ZapA is a small protein of Gammaproteobacteria that associates with the Z ring during cell division.

Target sequence: MSTDGVRVLRILGREYNIKAPAGEEQVLQDAAAMLQAEIAANKKKFPYVTSNELVVLSALNLCARQLNADDTPTDTDAVARRLATLNRRIREQLGAQNG

The site lay along its C-terminal helix, where a greasy stripe of side chains is bordered by arginines and polar amides. The starting binder was a 79-residue helical miniprotein.

Starting sequence: SFKKATKAMTKALKELGIDPDLIDEFRSIMREIGKMKKLSPELKKYIKEAFKIVAEAAKKRGIKVPDAEQDLLAFLANN

Computed backbone of the complex, before any changes:
Amino acid sequence: MSTDGVRVLRILGREYNIKAPAGEEQVLQDAAAMLQAEIAANKKKFPYVTSNELVVLSALNLCARQLNADDTPTDTDAVARRLATLNRRIREQLGAQNG
Amino acid sequence: SFKKATKAMTKALKELGIDPDLIDEFRSIMREIGKMKKLSPELKKYIKEAFKIVAEAAKKRGIKVPDAEQDLLAFLANN
């Protein structure tokens, strides 16, 4: 593949030649992976919808996530869940030591 | 600073005899939090809870832990 920034992305069995800005080729690959993961999740939820509907639903989910106006909501949510679990486990160990 | 508060808490967890795997998870979580530019109110709540759990347990058992509450509150107010 040349260095002209064009990447081949496969989504729902189709190939797309998409040009990434210089130095952002990895961002494009990460974005494609995010879309593919969202499509796979929606296909499990709605196995009889068309491919067009899957793409639209997936795009809407991603846009809605962005519009909830927190650039790190997924990381923050995941870290919050990890910490809530950790707090519970520490309490349990401290309670077992006392009891 | 937040790093100073995290080190104090890690030491307290070790002195309380908390499982090393849980201490490692605590350090990993705090490292991720230290990289964040914004903290959600929910995440701030769990951070405060973690420090409170350890501080209260250490106090009950007579374990002396440096007071890191001011460093924690300053970090949470700025993020």

Binder helices 2 and 3 flanked the stripe formed by target Val79, Leu83, Leu86, Ile90 and Leu94, while binder glutamates paired with target Arg82 and Arg91. All structures and outcomes here were computed, and no affinity was measured. Each candidate was made by substituting binder residues in the best design so far and was compared with that design.

## Candidate 1

Ile18→Val + Leu22→Lys + Met36→Ile left predicted affinity about level and was not kept. In the loop after helix 1, Val18 touched target Ile90 instead of Leu94. Lys22, in helix 2, still lay against target Leu86 and Arg89 and hydrogen-bonded to Gln93, suggesting that its long aliphatic stem could stand in for leucine. Ile36 gave up methionine's contact with target Val79.

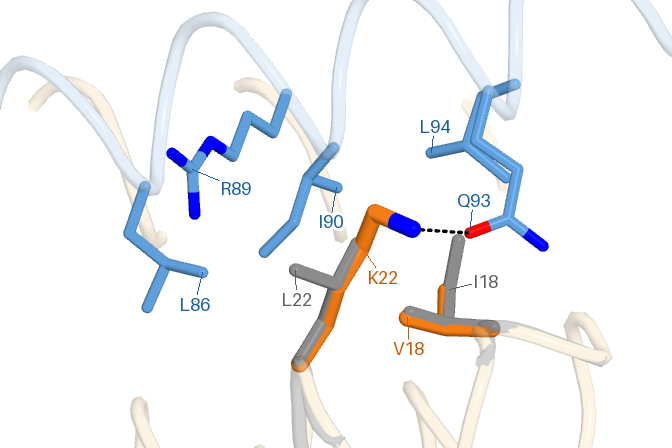
Leu22→Lys and Ile18→Val near target Leu86, Ile90, Gln93 and Leu94, with old side chains gray, new ones orange and target residues blue. Only one of the repeated predictions is pictured each time, with dashes for its possible hydrogen bonds; some don't hold up in repeat predictions, and the text doesn't count them.

## Candidate 2

With Asp19→Ser + Ser28→Lys + Ala50→Thr, predicted binding hardly moved, and the starting design stayed. Ser19 added a side-chain hydrogen bond to target Gln93, and Thr50 in helix 3 made one to target Asn87. Lys28 lost serine's bond to target Arg82, so gains and losses may have cancelled.

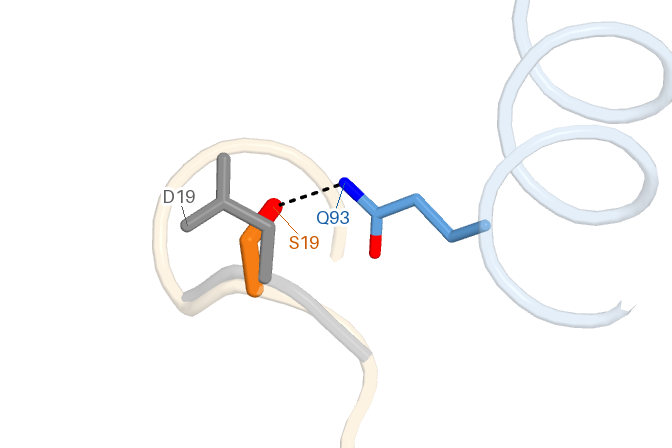
Asp19→Ser beside target Gln93.

## Candidate 3

Ser40→Thr + Ala50→Thr + Arg61→Leu made no clear difference to predicted affinity and was set aside. Thr40, in the loop before helix 3, settled against target Thr76, and Thr50 again bonded to target Asn87. Leucine could not replace the hydrogen bonds from Arg61 to target Gln97 and the Leu94 backbone.

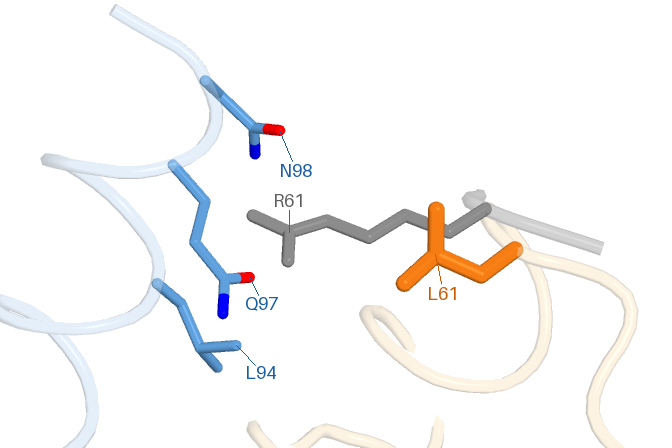
Arg61→Leu near target Leu94, Gln97 and Asn98.

## Candidate 4

Leu16→Glu + Ile33→Leu + Arg61→Tyr was predicted to impair binding and was dropped. The complex could not be modelled reliably, so its contacts are unknown. Leu16, in helix 1, had rested on target Leu94 and Ile33 on target Val79. A carboxylate beside that leucine is a plausible liability, though the three substitutions were not separated.

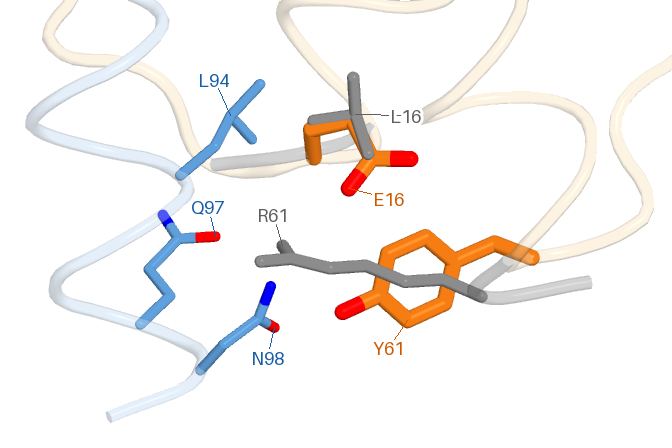
Leu16→Glu and Arg61→Tyr laid onto the earlier design's pose, near target Leu94 and Gln97.

## Candidate 5

Predicted affinity fell with Glu25→Met + Ser28→Glu + Ser40→Thr, which was discarded. Its placement on the target was also uncertain. In helix 2, Glu25 had formed a salt bridge with target Arg82 and leaned on Leu86, while Ser28 had hydrogen-bonded to the same arginine. Disturbing both partners may have been costly, since Thr40 had been tolerated in candidate 3.

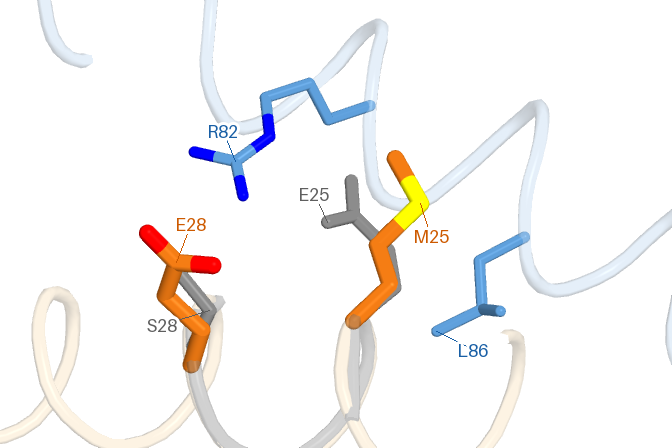
Glu25→Met and Ser28→Glu laid onto the earlier design's pose, beside target Arg82 and Leu86.

## Candidate 6

Asp19→Ser + Glu42→Trp + Tyr46→Asn was predicted to improve binding greatly and became the best design so far. Glu42, early in helix 3, had made no lasting contact. Tryptophan there reached target Ala80 and Arg81, along with Asp30, Ala33 and Met34 on another target helix. Asn46 gave up tyrosine's packing on target Ala80 but retained Leu83, Ala84 and the backbone hydrogen bond to Asn87. Ser19 again bonded to target Gln93.

A broad indole ring spanning two helices is the likeliest source of the gain, perhaps given room by the smaller residue at 46, but neither substitution was tried alone.

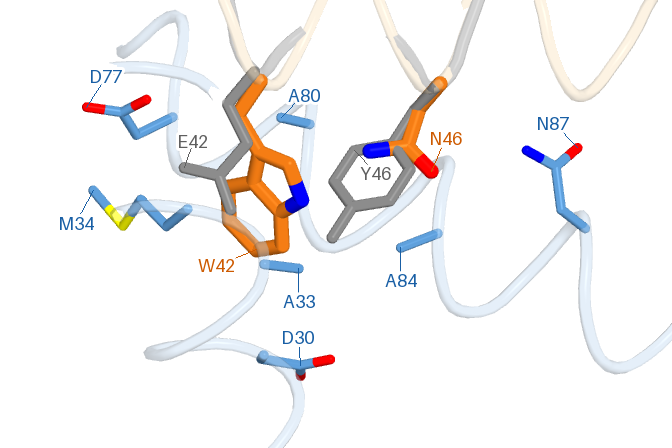
Tyr46→Asn and Glu42→Trp among target Asp30, Ala33, Met34, Ala80, Ala84 and Asn87.

## Candidate 7

The reversal Ser19→Asp left predicted affinity essentially unchanged, and serine was retained. The side-chain hydrogen bond to target Gln93 disappeared while the backbone bond survived. This suggests that the preceding gain came from positions 42 and 46, singly or together.

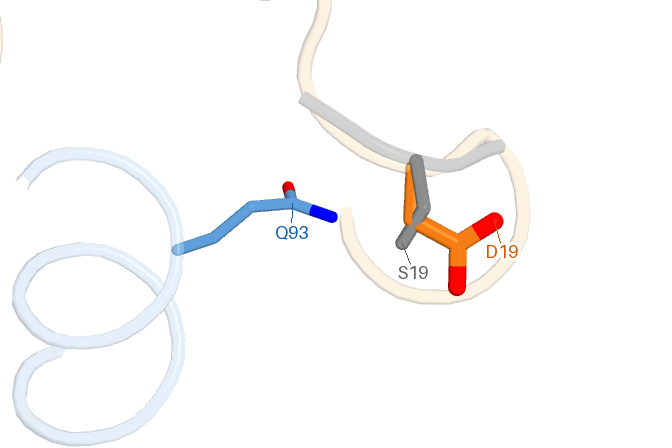
Ser19→Asp next to target Gln93.

## Candidate 8

Ile18→Ala + Leu22→Glu + Ser40→Asp lowered predicted affinity and was not carried forward. Ala18 no longer reached target Leu94. Of leucine's partners at position 22, target Leu86, Arg89, Ile90 and Gln93, glutamate kept only Leu86. Asp40 gained a salt bridge to target Arg65 but sat near the like charge of Asp77, to which serine had hydrogen-bonded. Both thinner packing and repulsion could have contributed.

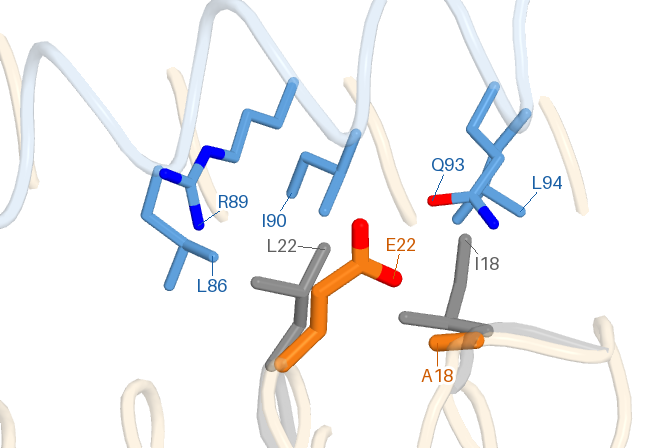
Leu22→Glu and Ile18→Ala near target Leu86, Arg89, Ile90, Gln93 and Leu94.

## Candidate 9

Lys38→Met had little effect on predicted binding and was not adopted. Both side chains only grazed target Thr76 from the loop before helix 3, so a greasier residue apparently had little to bury itself against.

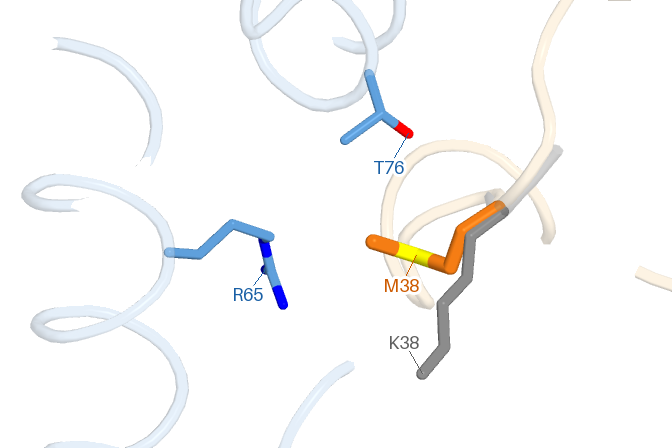
Lys38→Met near target Arg65 and Thr76.

## Candidate 10

Predicted affinity held steady with Asn46→Gln, and asparagine stayed. The longer amide preserved the contacts with target Leu83 and Ala84 and added a side-chain hydrogen bond to Asn87. An extra bond can be worth little when the groups involved must shed water to form it.

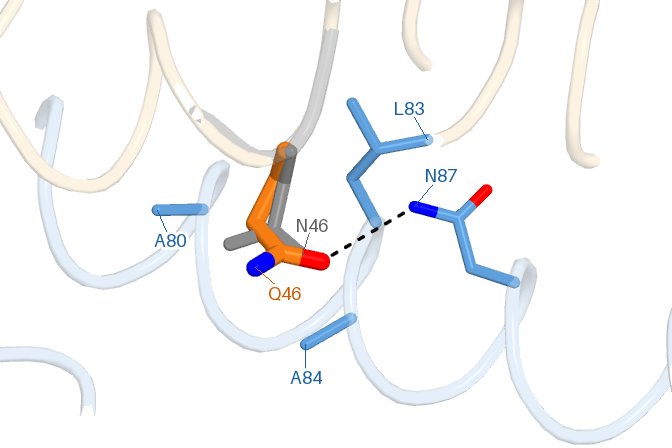
Asn46→Gln beside target Ala80, Leu83, Ala84 and Asn87.

## Candidate 11

Leu39→Pro raised predicted affinity and was carried forward. The contacts do not explain why: both residues merely brushed target Thr76, and binder Met30 and Ile33 lost their packing on target Leu83 and Val79. Proline restricts the backbone, so it may have steadied the loop leading to Trp42.

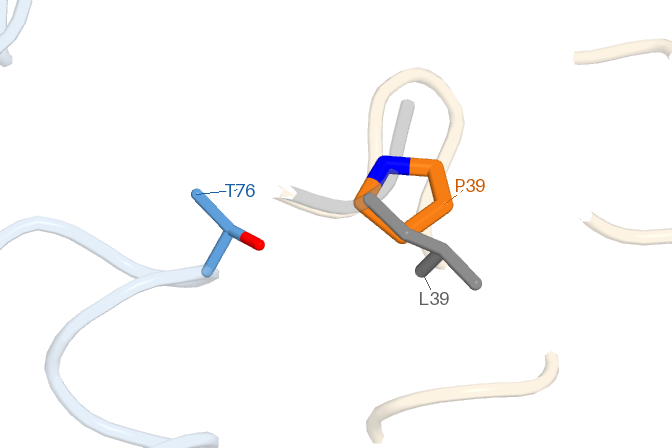
Leu39→Pro close to target Thr76.

## Candidate 12

Arg61→Ile produced no appreciable change in predicted affinity and was not kept. Isoleucine lost the hydrogen bond to target Gln97 and found no other partner. Together with candidate 3, this suggests that the bond at this end of helix 3 was dispensable.

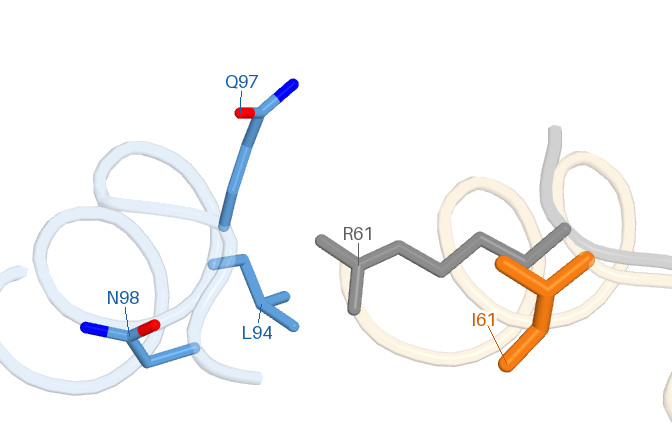
Arg61→Ile near target Leu94, Gln97 and Asn98.

## Candidate 13

Leu22→Arg + Glu32→Trp + Pro41→Arg was predicted to impair binding severely and was dropped. Arg22 lost target Ile90 and Gln93 and placed its charge near Arg89. Lysine had been tolerated there, so positive charge alone is an incomplete explanation. Arg41 abandoned proline's contacts with target Ala37, Glu38 and Ala41 at the start of binder helix 3. Trp32 gained packing on target Val79 and Arg82, but binder Glu25 and Ser28 both lost their bonds to that arginine.

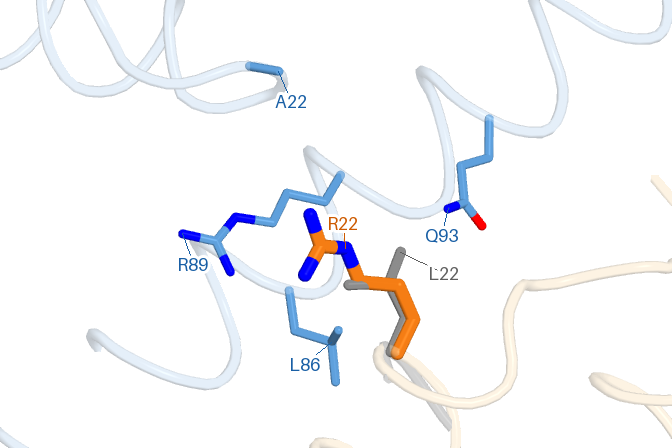
Leu22→Arg with target Ala22, Leu86, Arg89 and Gln93.

## Candidate 14

Predicted affinity rose with Ile18→Leu + Lys38→Asp + Ala50→Ser, making this the best design so far. Leu18 shifted from target Ile90 and Leu94 to Gln93, Asp38 remained at the fringe of target Thr76, and Ser50 gained a hydrogen bond to target Asn87. Binder Met30 and Ile33 recovered their contacts with the stripe, and Met36 reached target Thr74.

The binder may have seated better overall, but no single substitution can take the credit. Threonine at 50 had also bonded to target Asn87 in two candidates that showed no net gain.

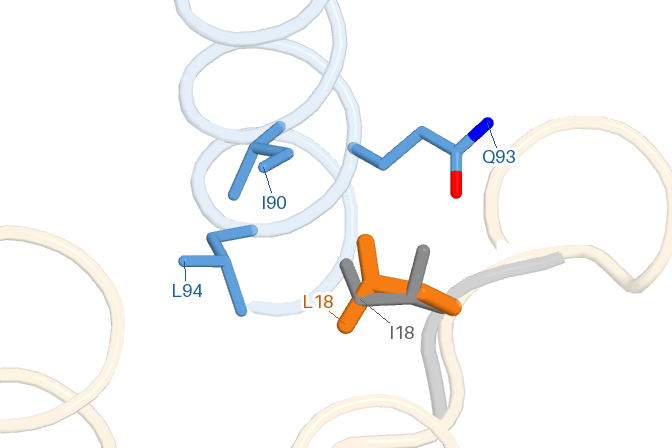
Ile18→Leu beside target Ile90, Gln93 and Leu94.

## Candidate 15

Asp21→Glu + Leu22→Ala + Pro39→Leu weakened predicted binding and was set aside. Glu21 lost aspartate's salt bridge to target Arg89, and Ala22 was too short to cover target Leu86, Arg89, Ile90 and Gln93. The third substitution undid the proline that had helped on its own. New contacts from binder Leu18 to target Ile90 and Leu94 evidently did not compensate.

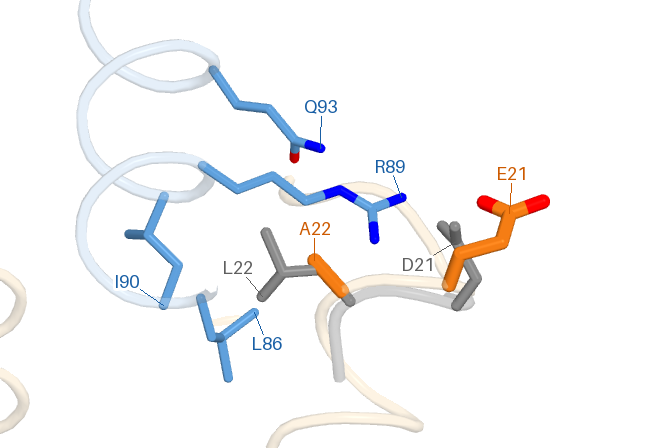
Leu22→Ala and Asp21→Glu near target Leu86, Arg89, Ile90 and Gln93.

## Candidate 16

With Leu13→Ala + Leu18→Asn + Met36→His, predicted affinity fell sharply, and the candidate was discarded. Ala13 lost only a faint contact with target Ile90, while Asn18 moved from target Gln93 to the nonpolar Leu94. His36 bonded to the backbone of target Thr74 but left Val79. Removing three hydrophobic side chains may have weakened both the interface and the binder's own packing.

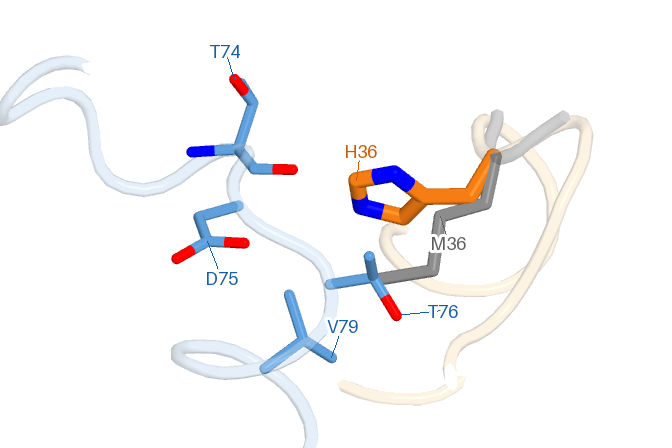
Met36→His among target Thr74, Asp75, Thr76 and Val79.

## Candidate 17

Glu32→Val + Met36→Leu + Leu43→Gln caused a large fall in predicted affinity and was not kept. No dependable model of the complex emerged. Previously, Glu32 had hydrogen-bonded to target Thr74, Met36 had covered target Thr74, Thr76 and Val79, and Leu43 had sat on target Val79 and Ala80. A polar amide on that nonpolar patch is a reasonable suspect, though an unproven one.

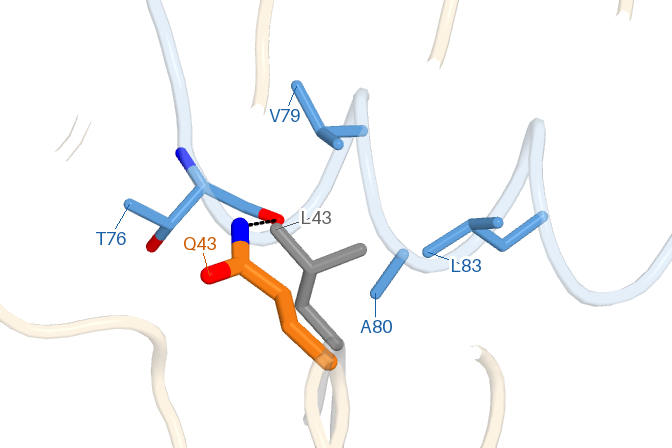
Leu43→Gln near target Thr76, Val79, Ala80 and Leu83.

## Candidate 18

Leu18→His + Ile53→Trp + Lys60→Gln was predicted to impair binding and was dropped. Ile53, in helix 3, had fitted against target Asn87, Ile90 and Arg91. Tryptophan kept only Arg91 and reached toward Leu94. His18 bonded to target Gln93, but binder Ser19 and Leu16 lost their bonds to target Gln93 and Gln97, and Gln60 stayed peripheral. The bulkier rings may have displaced this end of the binder.

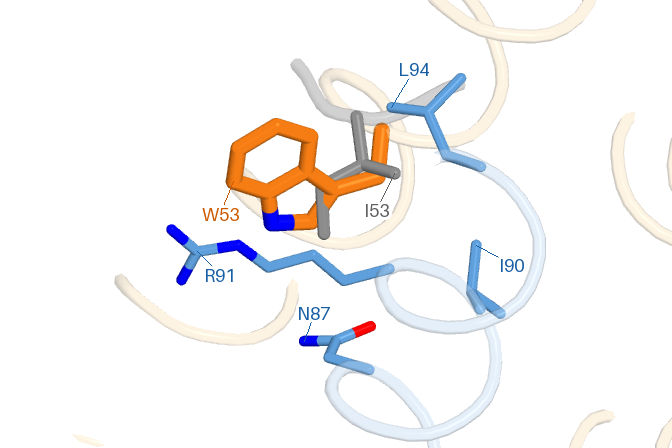
Ile53→Trp beside target Asn87, Ile90, Arg91 and Leu94.

## The resulting design

Candidate 14 was the best overall, with a confidently modelled interface and a predicted affinity far above that of the start. It carried Ile18→Leu + Asp19→Ser + Lys38→Asp + Leu39→Pro + Glu42→Trp + Tyr46→Asn + Ala50→Ser.

Final sequence: SFKKATKAMTKALKELGLSPDLIDEFRSIMREIGKMKDPSPWLKKNIKESFKIVAEAAKKRGIKVPDAEQDLLAFLANN

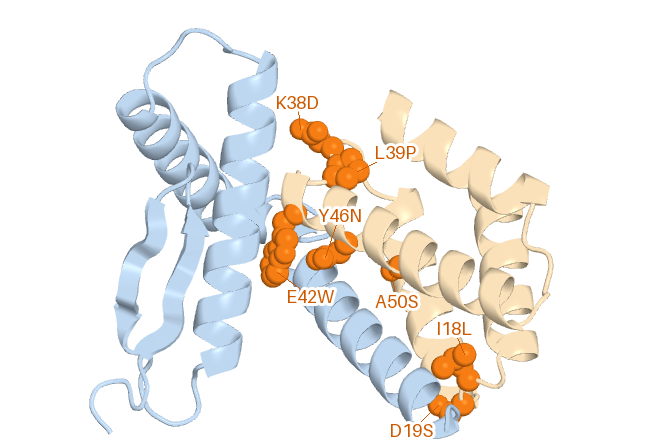
The whole final complex, with the target pale blue, the binder pale orange and side chains that differ from the start as orange spheres.

## What ZapA wants from a binder

The predictions favor nonpolar cover along the target's stripe: binder Ile33, Met36 and Leu43 over target Val79; Leu22, Phe26, Ile29, Met30 and Ile47 over target Leu83 and Leu86; and Ile53 at target Ile90. They also favor a large aromatic at binder position 42, bridging target Met34 and Ala80, with an amide at 46 and proline at 39.

Around the edge, the favored design placed binder Asp21, Glu25 and Glu49 opposite target Arg89, Arg82 and Arg91, with small hydroxyl side chains at 28, 40 and 50. Positions 19, 38 and 61 tolerated change, and an extra hydrogen bond alone brought little.

The predictions argue against shortening Leu22, putting polar groups at 16, 18 or 43, adding bulk at 53, removing Pro41 or disturbing the partners of target Arg82. These warnings all come from combined substitutions, so they are less certain for any one position.